# Nanobody mutations at the helix and strand site of a sterol-binding domain protein

The site on this sterol-binding domain protein from Bacillota poses a mixed chemical problem. Greasy helical side chains lie next to a lysine-bearing strand and a glycine-containing loop, so a binder must cover nonpolar surface without stranding nearby charges or backbone polar groups. All structures and binding effects here are computed and would need testing by experiment.

Target sequence: MQFTEMLEKVRAGTESASVDGEPVFQFALSGDNGGDFYISVANGKGEVSEGQAEDADVTIEMSDENFNKLLHGKLNATTAFMVGKIKIKGDLSLAMKLQSLLG

Starting nanobody: QVQLVESGGGLVQAGGSLRLSCAASGFTVSIFLMAWYRQAPGKEREWVAAILISSGDTRYADSVKGRFTISRDNAKNTVYLQMNSLKPEDTAVYYCNVNAYDRRYRLDEYWGQGTQVTVSA

The two are predicted to dock like this:
């Protein structure tokens, strides 16, 4: 399943996440291969869980296609936010660390 | 109470101009980003232009570059969209969009109710 394959890549990328503290990042992906998942940072590593977190520090909404670009370093988060390709609710500074989170 | 009020829409012939305004009120913390979106009948809402309030940096969709100009009046918390050389395909409801920090200093998104722009051939 393409969403499941995407989560496996996210899990691999977050094993070496460069994000301080214990933030929780909620993702809501639209599109045919979309879905909800969240990443809980602990001890410099991300743990990926399917579904919705109770108290995410930041929520990121985007298409599955744009998320795939983000995973491969082909999407600038600041520009994408300005042009509406990424919607952000919550802690903006955490949202700016997405590339560091995803490895 | 947060309010976004668009104005300046109307009927204009192709080649003409309109200036849209979006007045923002009720924000207790700073506005971060203001943008215009549009939605034509039967189509999904699409991004048109944005301005980052702190720097004044602007971005435009390719379909409007060179014809539309976004600008701001920070003293009035108002953003404008100057629309020149209008084409029938610019016909849509235009929405103001604001990203701003709420009272808890968390970023959130706000939408206006829209203003109709109709461009006749």
């Amino acid at each position: 399943m393409q969403f499941t394959e995407m989560l496996e890549k996210v899990r691999a990328g977050t094993e070496s996440a460069s994000v301080d503290g214990e933030p929780v990042f909620q993702f809501a992906l639209s599109g045919d291969n979309g879905g909800d998942f969240y990443i809980s940072v602990a001890n410099g590593k991300g743990e990926v869980s399917e579904g919705q977190a109770e108290d995410a520090d930041v929520t990121i909404e985007m298409s599955d296609e744009n998320f795939n670009k983000l995973l491969h370093g082909k999407l600038n988060a600041t520009t994408a936010f300005m042009v509406g390709k990424i919607k952000i609710k919550g802690d903006l500074s955490l949202a700016m660390k997405l590339q560091s989170l995803l490895g | 109470q947060v309010q976004l009020v668009e104005s300046g829409g109307g009927l204009v012939q192709a080649g003409g101009s309109l200036r849209l305004s979006c007045a923002a009120s009720g924000f207790t913390v700073s506005i971060f980003l203001m943008a215009w979106y549009r939605q034509a009948p039967g189509k999904e809402r699409e991004w048109v232009a944005a301005i980052l309030i702190s720097s004044g940096d602007t971005r435009y969709a390719d379909s409007v570059k060179g014809r539309f100009t976004i600008s701001r009046d920070n003293a009035k918390n108002t953003v404008y969209l100057q629309m020149n050389s209008l084409k029938p395909e610019d016909t849509a409801v235009y929405y103001c969009n604001v990203n701003a920090y709420d009272r808890r200093y968390r970023l959130d998104e706000y939408w206006g109710q829209g203003t109709q722009v109709t461009v006749s051939a």

Numbering runs sequentially along each chain and follows no antibody scheme. In the starting model, the binder's CDR1, CDR2 and framework W47 surround the target's helical F81, M82 and V83. CDR3 reaches the target's K87, I88 and G90. Each variant is built on, and compared with, the best design so far.

## The face opposite the target's F81 and M82

The variant carrying D57->M in CDR2 and N97->D in CDR3 is predicted to be a far worse binder than the starting design. Before mutation, the binder's D57 only grazes the target's M82, and N97 only grazes the target's K87. An aspartate near that lysine might seem favorable, but the variant cannot be placed reliably on the target. These faint contacts do not explain the loss, and both mutations are dropped.

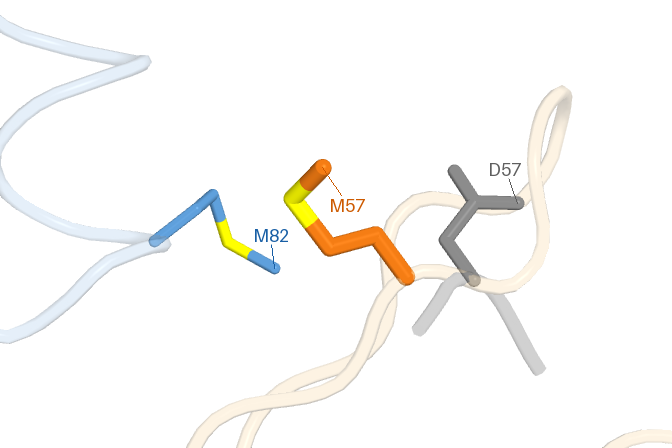
D57->M beside the target's M82, with the old side chain in gray, the new one in orange and target residues in blue. Throughout, dashed lines are the polar contacts of just the one model drawn; the description keeps to bonds found in a majority of the models.

With A50->P in CDR2, the modelled complex seems about as tightly bound as before. Alanine hardly reaches the target's M82, whereas proline lies against the target's F81, M82 and L92. The binder also adopts a different pose, so these contacts reflect a rearranged interface and are not simple additions. The starting design is retained.

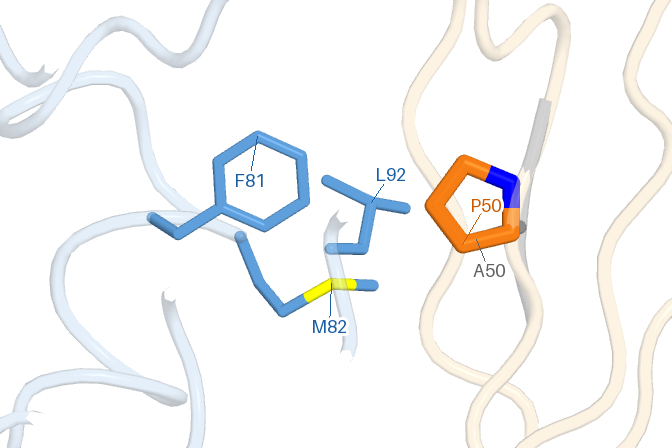
A50->P with the target's F81, M82 and L92, the old binder laid onto the new pose.

Were the binder to take on L33->K in CDR1, the predicted result would be an improvement in binding. Leucine rests against the target's F81 and M82. Lysine keeps both contacts and adds a hydrogen bond to the F81 backbone, while the binder's A50 settles against M82. The likely advantage is that lysine's hydrocarbon stem covers the greasy pair while its amine reaches a carbonyl, which leucine cannot bond with. This variant becomes the best design so far.

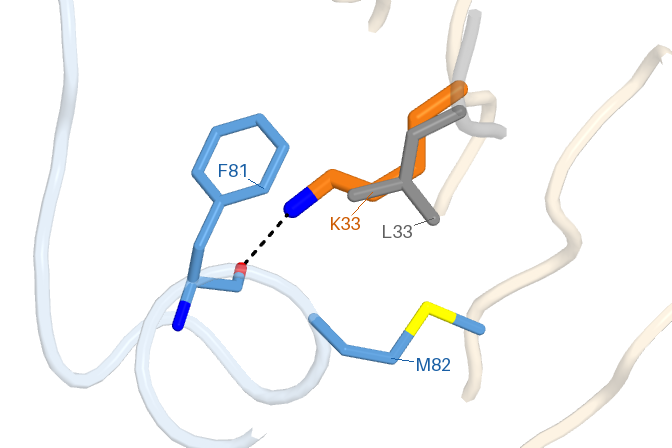
L33->K with the target's F81 and M82.

Put simply, combining A50->I, L52->I, R59->Y and R106->D is predicted to make this binder stick far less tightly. In CDR2, A50, L52 and R59 all contact the target's M82, and R59 also covers V83. In CDR3, R106 lies against the target's G90 and hydrogen bonds to the backbone of the target's A56 and D57. No dependable binding geometry emerges for the variant. Crowding around M82 or the charge reversal could be responsible, and the set is discarded.

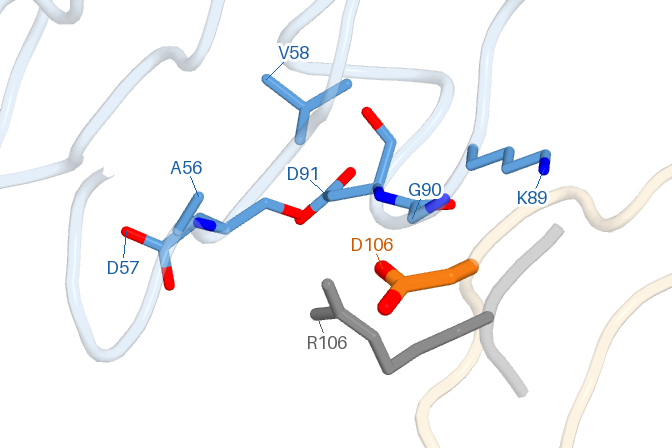
R106->D near the target's A56, D57, V58, K89, G90 and D91, the variant laid onto the earlier design's pose.

The T28->D, V29->L, K33->I and L52->I variant is predicted to bind far worse than the best design so far. CDR1 positions 28 and 29 make no stable target contact before or after, and I52 still meets the target's M82. I33 keeps contact with the target's F81 but loses both the backbone hydrogen bond and M82, and A50 also parts from M82. This fits a need for length and a polar tip at position 33, although the other mutations may contribute. None is kept.

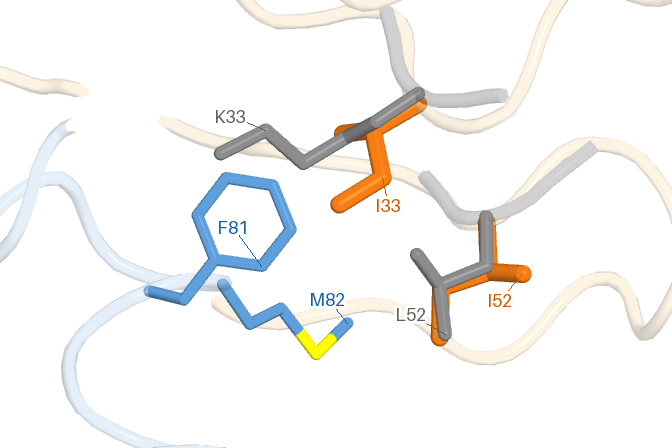
K33->I and L52->I with the target's F81 and M82.

With T58->V in CDR2, the predicted complex seems about as tightly bound. Threonine and valine have similar shapes, and each only brushes the target's M82. Exchanging a hydroxyl for a methyl probably matters little this far toward the edge, and T58 stays.

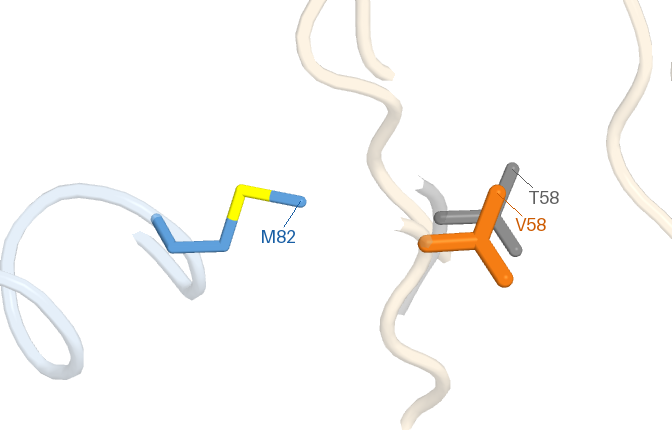
T58->V beside the target's M82.

## The strand edge and the adjoining helix

Were the binder to take on E109->Q in CDR3, a loss of binding would be expected. Glutamate lies along the target's K87 and forms a salt bridge with it, whereas neutral glutamine scarcely reaches it. The binder also loses the hydrogen bond from framework Y37 to K87 and the contact from F32 to the target's L92.

New interactions appear: the binder's D108 forms a salt bridge with the target's K89, and Y105 makes a backbone hydrogen bond with L92. They apparently do not compensate. Because the mutation preserves size while removing charge, it suggests that the charge pair with K87 matters, and E109 is retained.

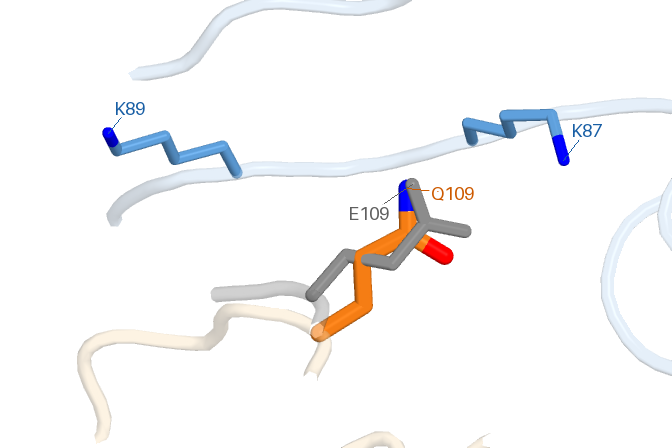
E109->Q with the target's K87 and K89.

Together, K33->Q, L52->I, T58->L and Y101->R are predicted to make this binder stick much less tightly. They replace the lysine bonded to the target's F81 backbone, a leucine against its M82, and two residues at the fringes of its M82 and L92. The variant has no trustworthy pose, so whether glutamine could preserve the hydrogen bond is unknown. All four are dropped.

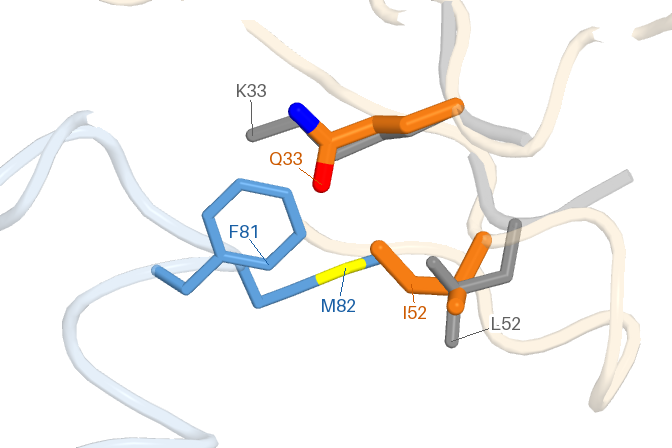
K33->Q and L52->I with the target's F81 and M82, the variant laid onto the earlier design's pose.

The K33->R, L52->F, Y101->S and L107->I variant is computed to be a worse binder than the best design so far. Several contacts actually grow. R33 bonds to the backbones of both F81 and M82 on the target, F52 spreads from M82 onto the target's T78 and F81, and the binder's Y105 gains a backbone bond to the target's L92. S101, like the tyrosine, only skims L92.

In CDR3, I107 keeps leucine's backbone bond to the target's G90 and its contacts with I88 and L92, but loses F81. The binder's F32 also loses L92. Poorer nonpolar fit may outweigh the added hydrogen bonds, though no mutation is isolated, and the variant is set aside.

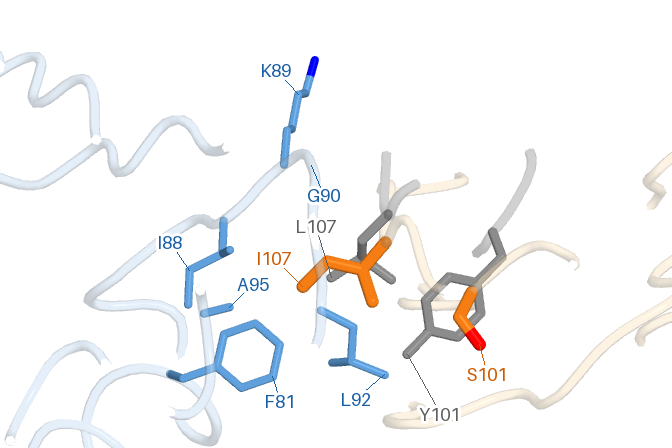
L107->I and Y101->S with the target's F81, I88, K89, G90, L92 and A95.

With R59->K and N99->K, the complex seems far more loosely bound in the prediction. R59 originally covers the target's M82 and V83, and N99 in CDR3 sits against the target's F81. The new contacts cannot be established because the pose is uncertain. A lysine at 99 may be hard to accommodate between a phenyl ring and the target's positive K87, but losing the arginine could also matter. Neither mutation is kept.

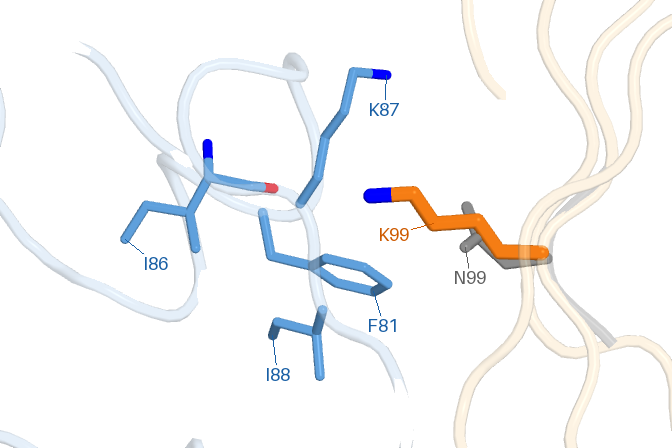
N99->K near the target's F81, I86, K87 and I88, the variant laid onto the earlier design's pose.

Were the binder to take on K33->R, S55->T, R104->S and E109->D, the predicted result would be a large loss of binding. Positions 55 and 104 form no lasting target contact in either design. R33 still covers the target's F81 and M82, but its hydrogen bond goes to the M82 backbone instead of F81. The shorter D109 pairs with the target's K89 instead of K87, and the binder's Y37 again loses its bond to K87. Negative charge alone may therefore be insufficient at 109 without glutamate's reach. The set is discarded.

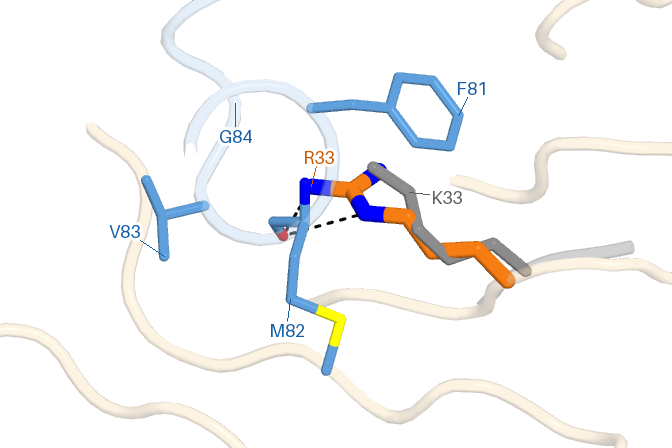
K33->R with the target's F81, M82, V83 and G84.

The combination of F32->Y, A50->K, R59->Y and L107->I is expected to make this binder stick far less tightly. F32 and L107 both contact the target's F81 and L92, while A50 and R59 flank its M82. Adding a hydroxyl and a long charged side chain around these greasy residues could be costly. With no reliable model of the complex, this remains an inference, and none of the mutations carries forward.

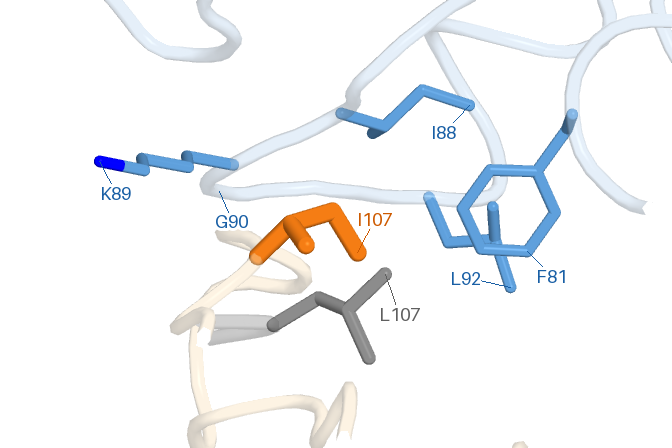
L107->I with the target's F81, I88, K89, G90 and L92, the variant laid onto the earlier design's pose.

The A50->G, L52->T, L107->F and E109->Q variant is predicted to be a much worse binder. It trims two side chains that cover the target's M82, enlarges the one lying among the target's F81, I88 and L92, and removes the charge paired with its K87. Its placement on the target is unresolved. E109->Q is already unfavorable alone, and the larger loss suggests an additional cost from the others. The best design so far stands.

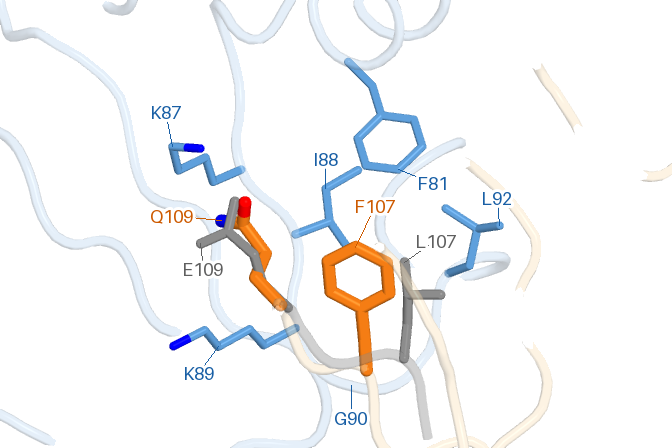
L107->F and E109->Q with the target's F81, K87, I88, K89, G90 and L92, the variant laid onto the earlier design's pose.

With F32->Y, I51->F, L52->I and L107->F, the computed complex seems far more loosely bound. I51 originally has only marginal contact with the target's M82, while the other three lie directly on its F81 or M82. No convincing bound arrangement results. The added aromatic bulk may not fit, but the cause cannot be assigned, and all four are dropped.

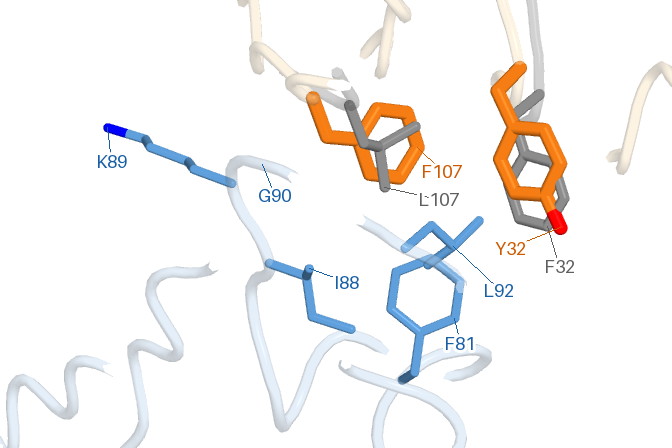
L107->F and F32->Y with the target's F81, I88, K89, G90 and L92.

## The rim around the target's G90 and L92

Were the binder to take on V29->G and Y101->F, the prediction would be an improvement in binding. Position 29 stays clear of the target. In CDR3, Y101 only skims the target's L92, whereas F101 rests against it. Removing the hydroxyl plausibly lets the ring settle on this nonpolar side chain, although an effect of glycine on CDR1 shape cannot be excluded. Both mutations enter the best design so far.

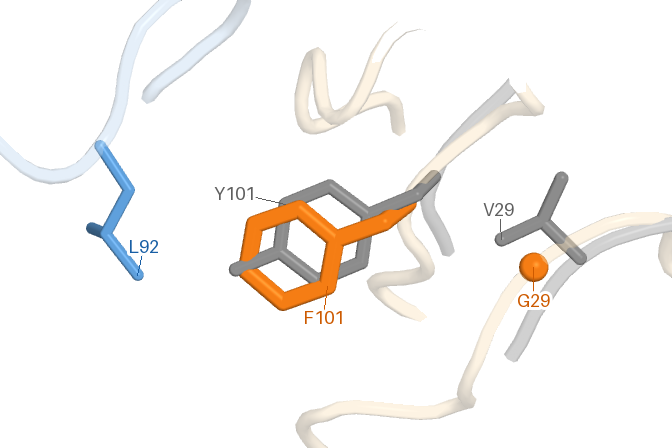
Y101->F and V29->G, with the target's L92.

Taken together, F32->L, D57->E, Y105->G and R106->L are predicted to make this binder stick more tightly. L32 retains the target's F81 but gives up L92, and the binder's E57 remains as peripheral to the target's M82 as aspartate was. G105 loses tyrosine's faint contact with the target's G90. L106 still lies against G90 but lacks arginine's hydrogen bond to the backbone of the target's D57.

The contacts do not explain the gain, since they mostly diminish. A more favorable CDR3 shape is one possibility. All four mutations are carried forward.

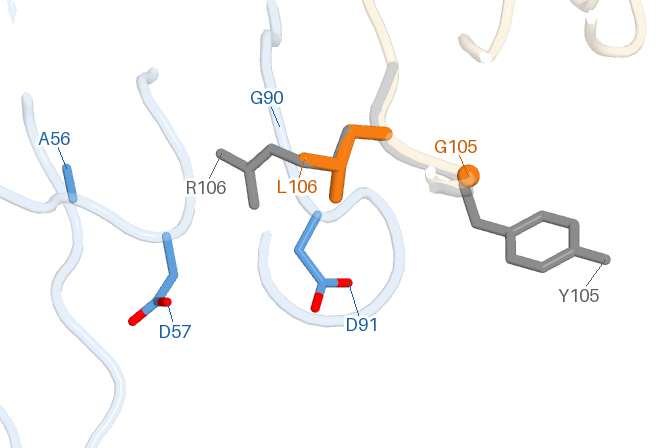
R106->L and Y105->G with the target's A56, D57, G90 and D91.

## The assembled interface

The best design overall carries V29->G, F32->L, L33->K, D57->E, Y101->F, Y105->G and R106->L. It is predicted to bind far better than the starting nanobody, and its interface is modelled with confidence.

Final sequence: QVQLVESGGGLVQAGGSLRLSCAASGFTGSILKMAWYRQAPGKEREWVAAILISSGETRYADSVKGRFTISRDNAKNTVYLQMNSLKPEDTAVYYCNVNAFDRRGLLDEYWGQGTQVTVSA

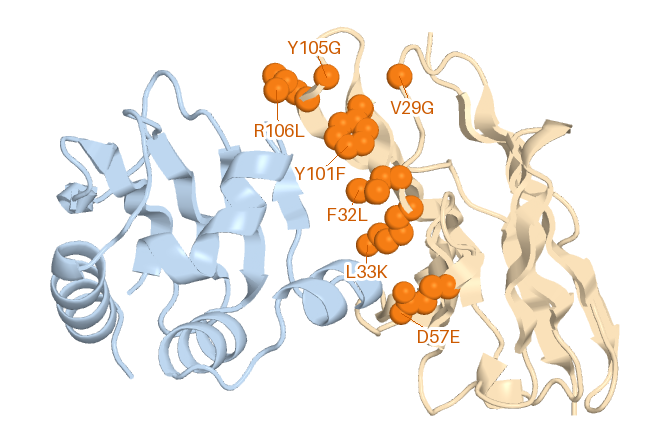
The whole final complex, with the target in pale blue, the binder in pale orange and the side chains that differ from the start as orange spheres.

The predictions favor close nonpolar coverage of the target's helical patch. The binder's L32, K33, N99 and L107 surround the target's F81, while K33, A50, L52 and R59 surround its M82, and W47 and R59 cover its V83. Lysine at 33 is the only gain traced to a single mutation, and it combines a nonpolar stem with a hydrogen bond to the F81 backbone.

Along the strand and loop, the predictions favor glutamate at 109, paired with the target's K87 and supported by the binder's Y37. Leucine at 107 spans the target's F81 and I88 while its backbone bonds to G90. At the rim, the favored design has nonpolar F101 against the target's L92 and L106 against G90, although neither is tested alone.

The clearest change to avoid is neutralizing E109. Shortening it, replacing K33 or L107, and altering several residues around the target's M82 at once also accompany weaker predicted binding, but only in combinations that leave individual effects uncertain. Extra contacts do not reliably improve the predictions when the pose shifts or existing contacts are lost.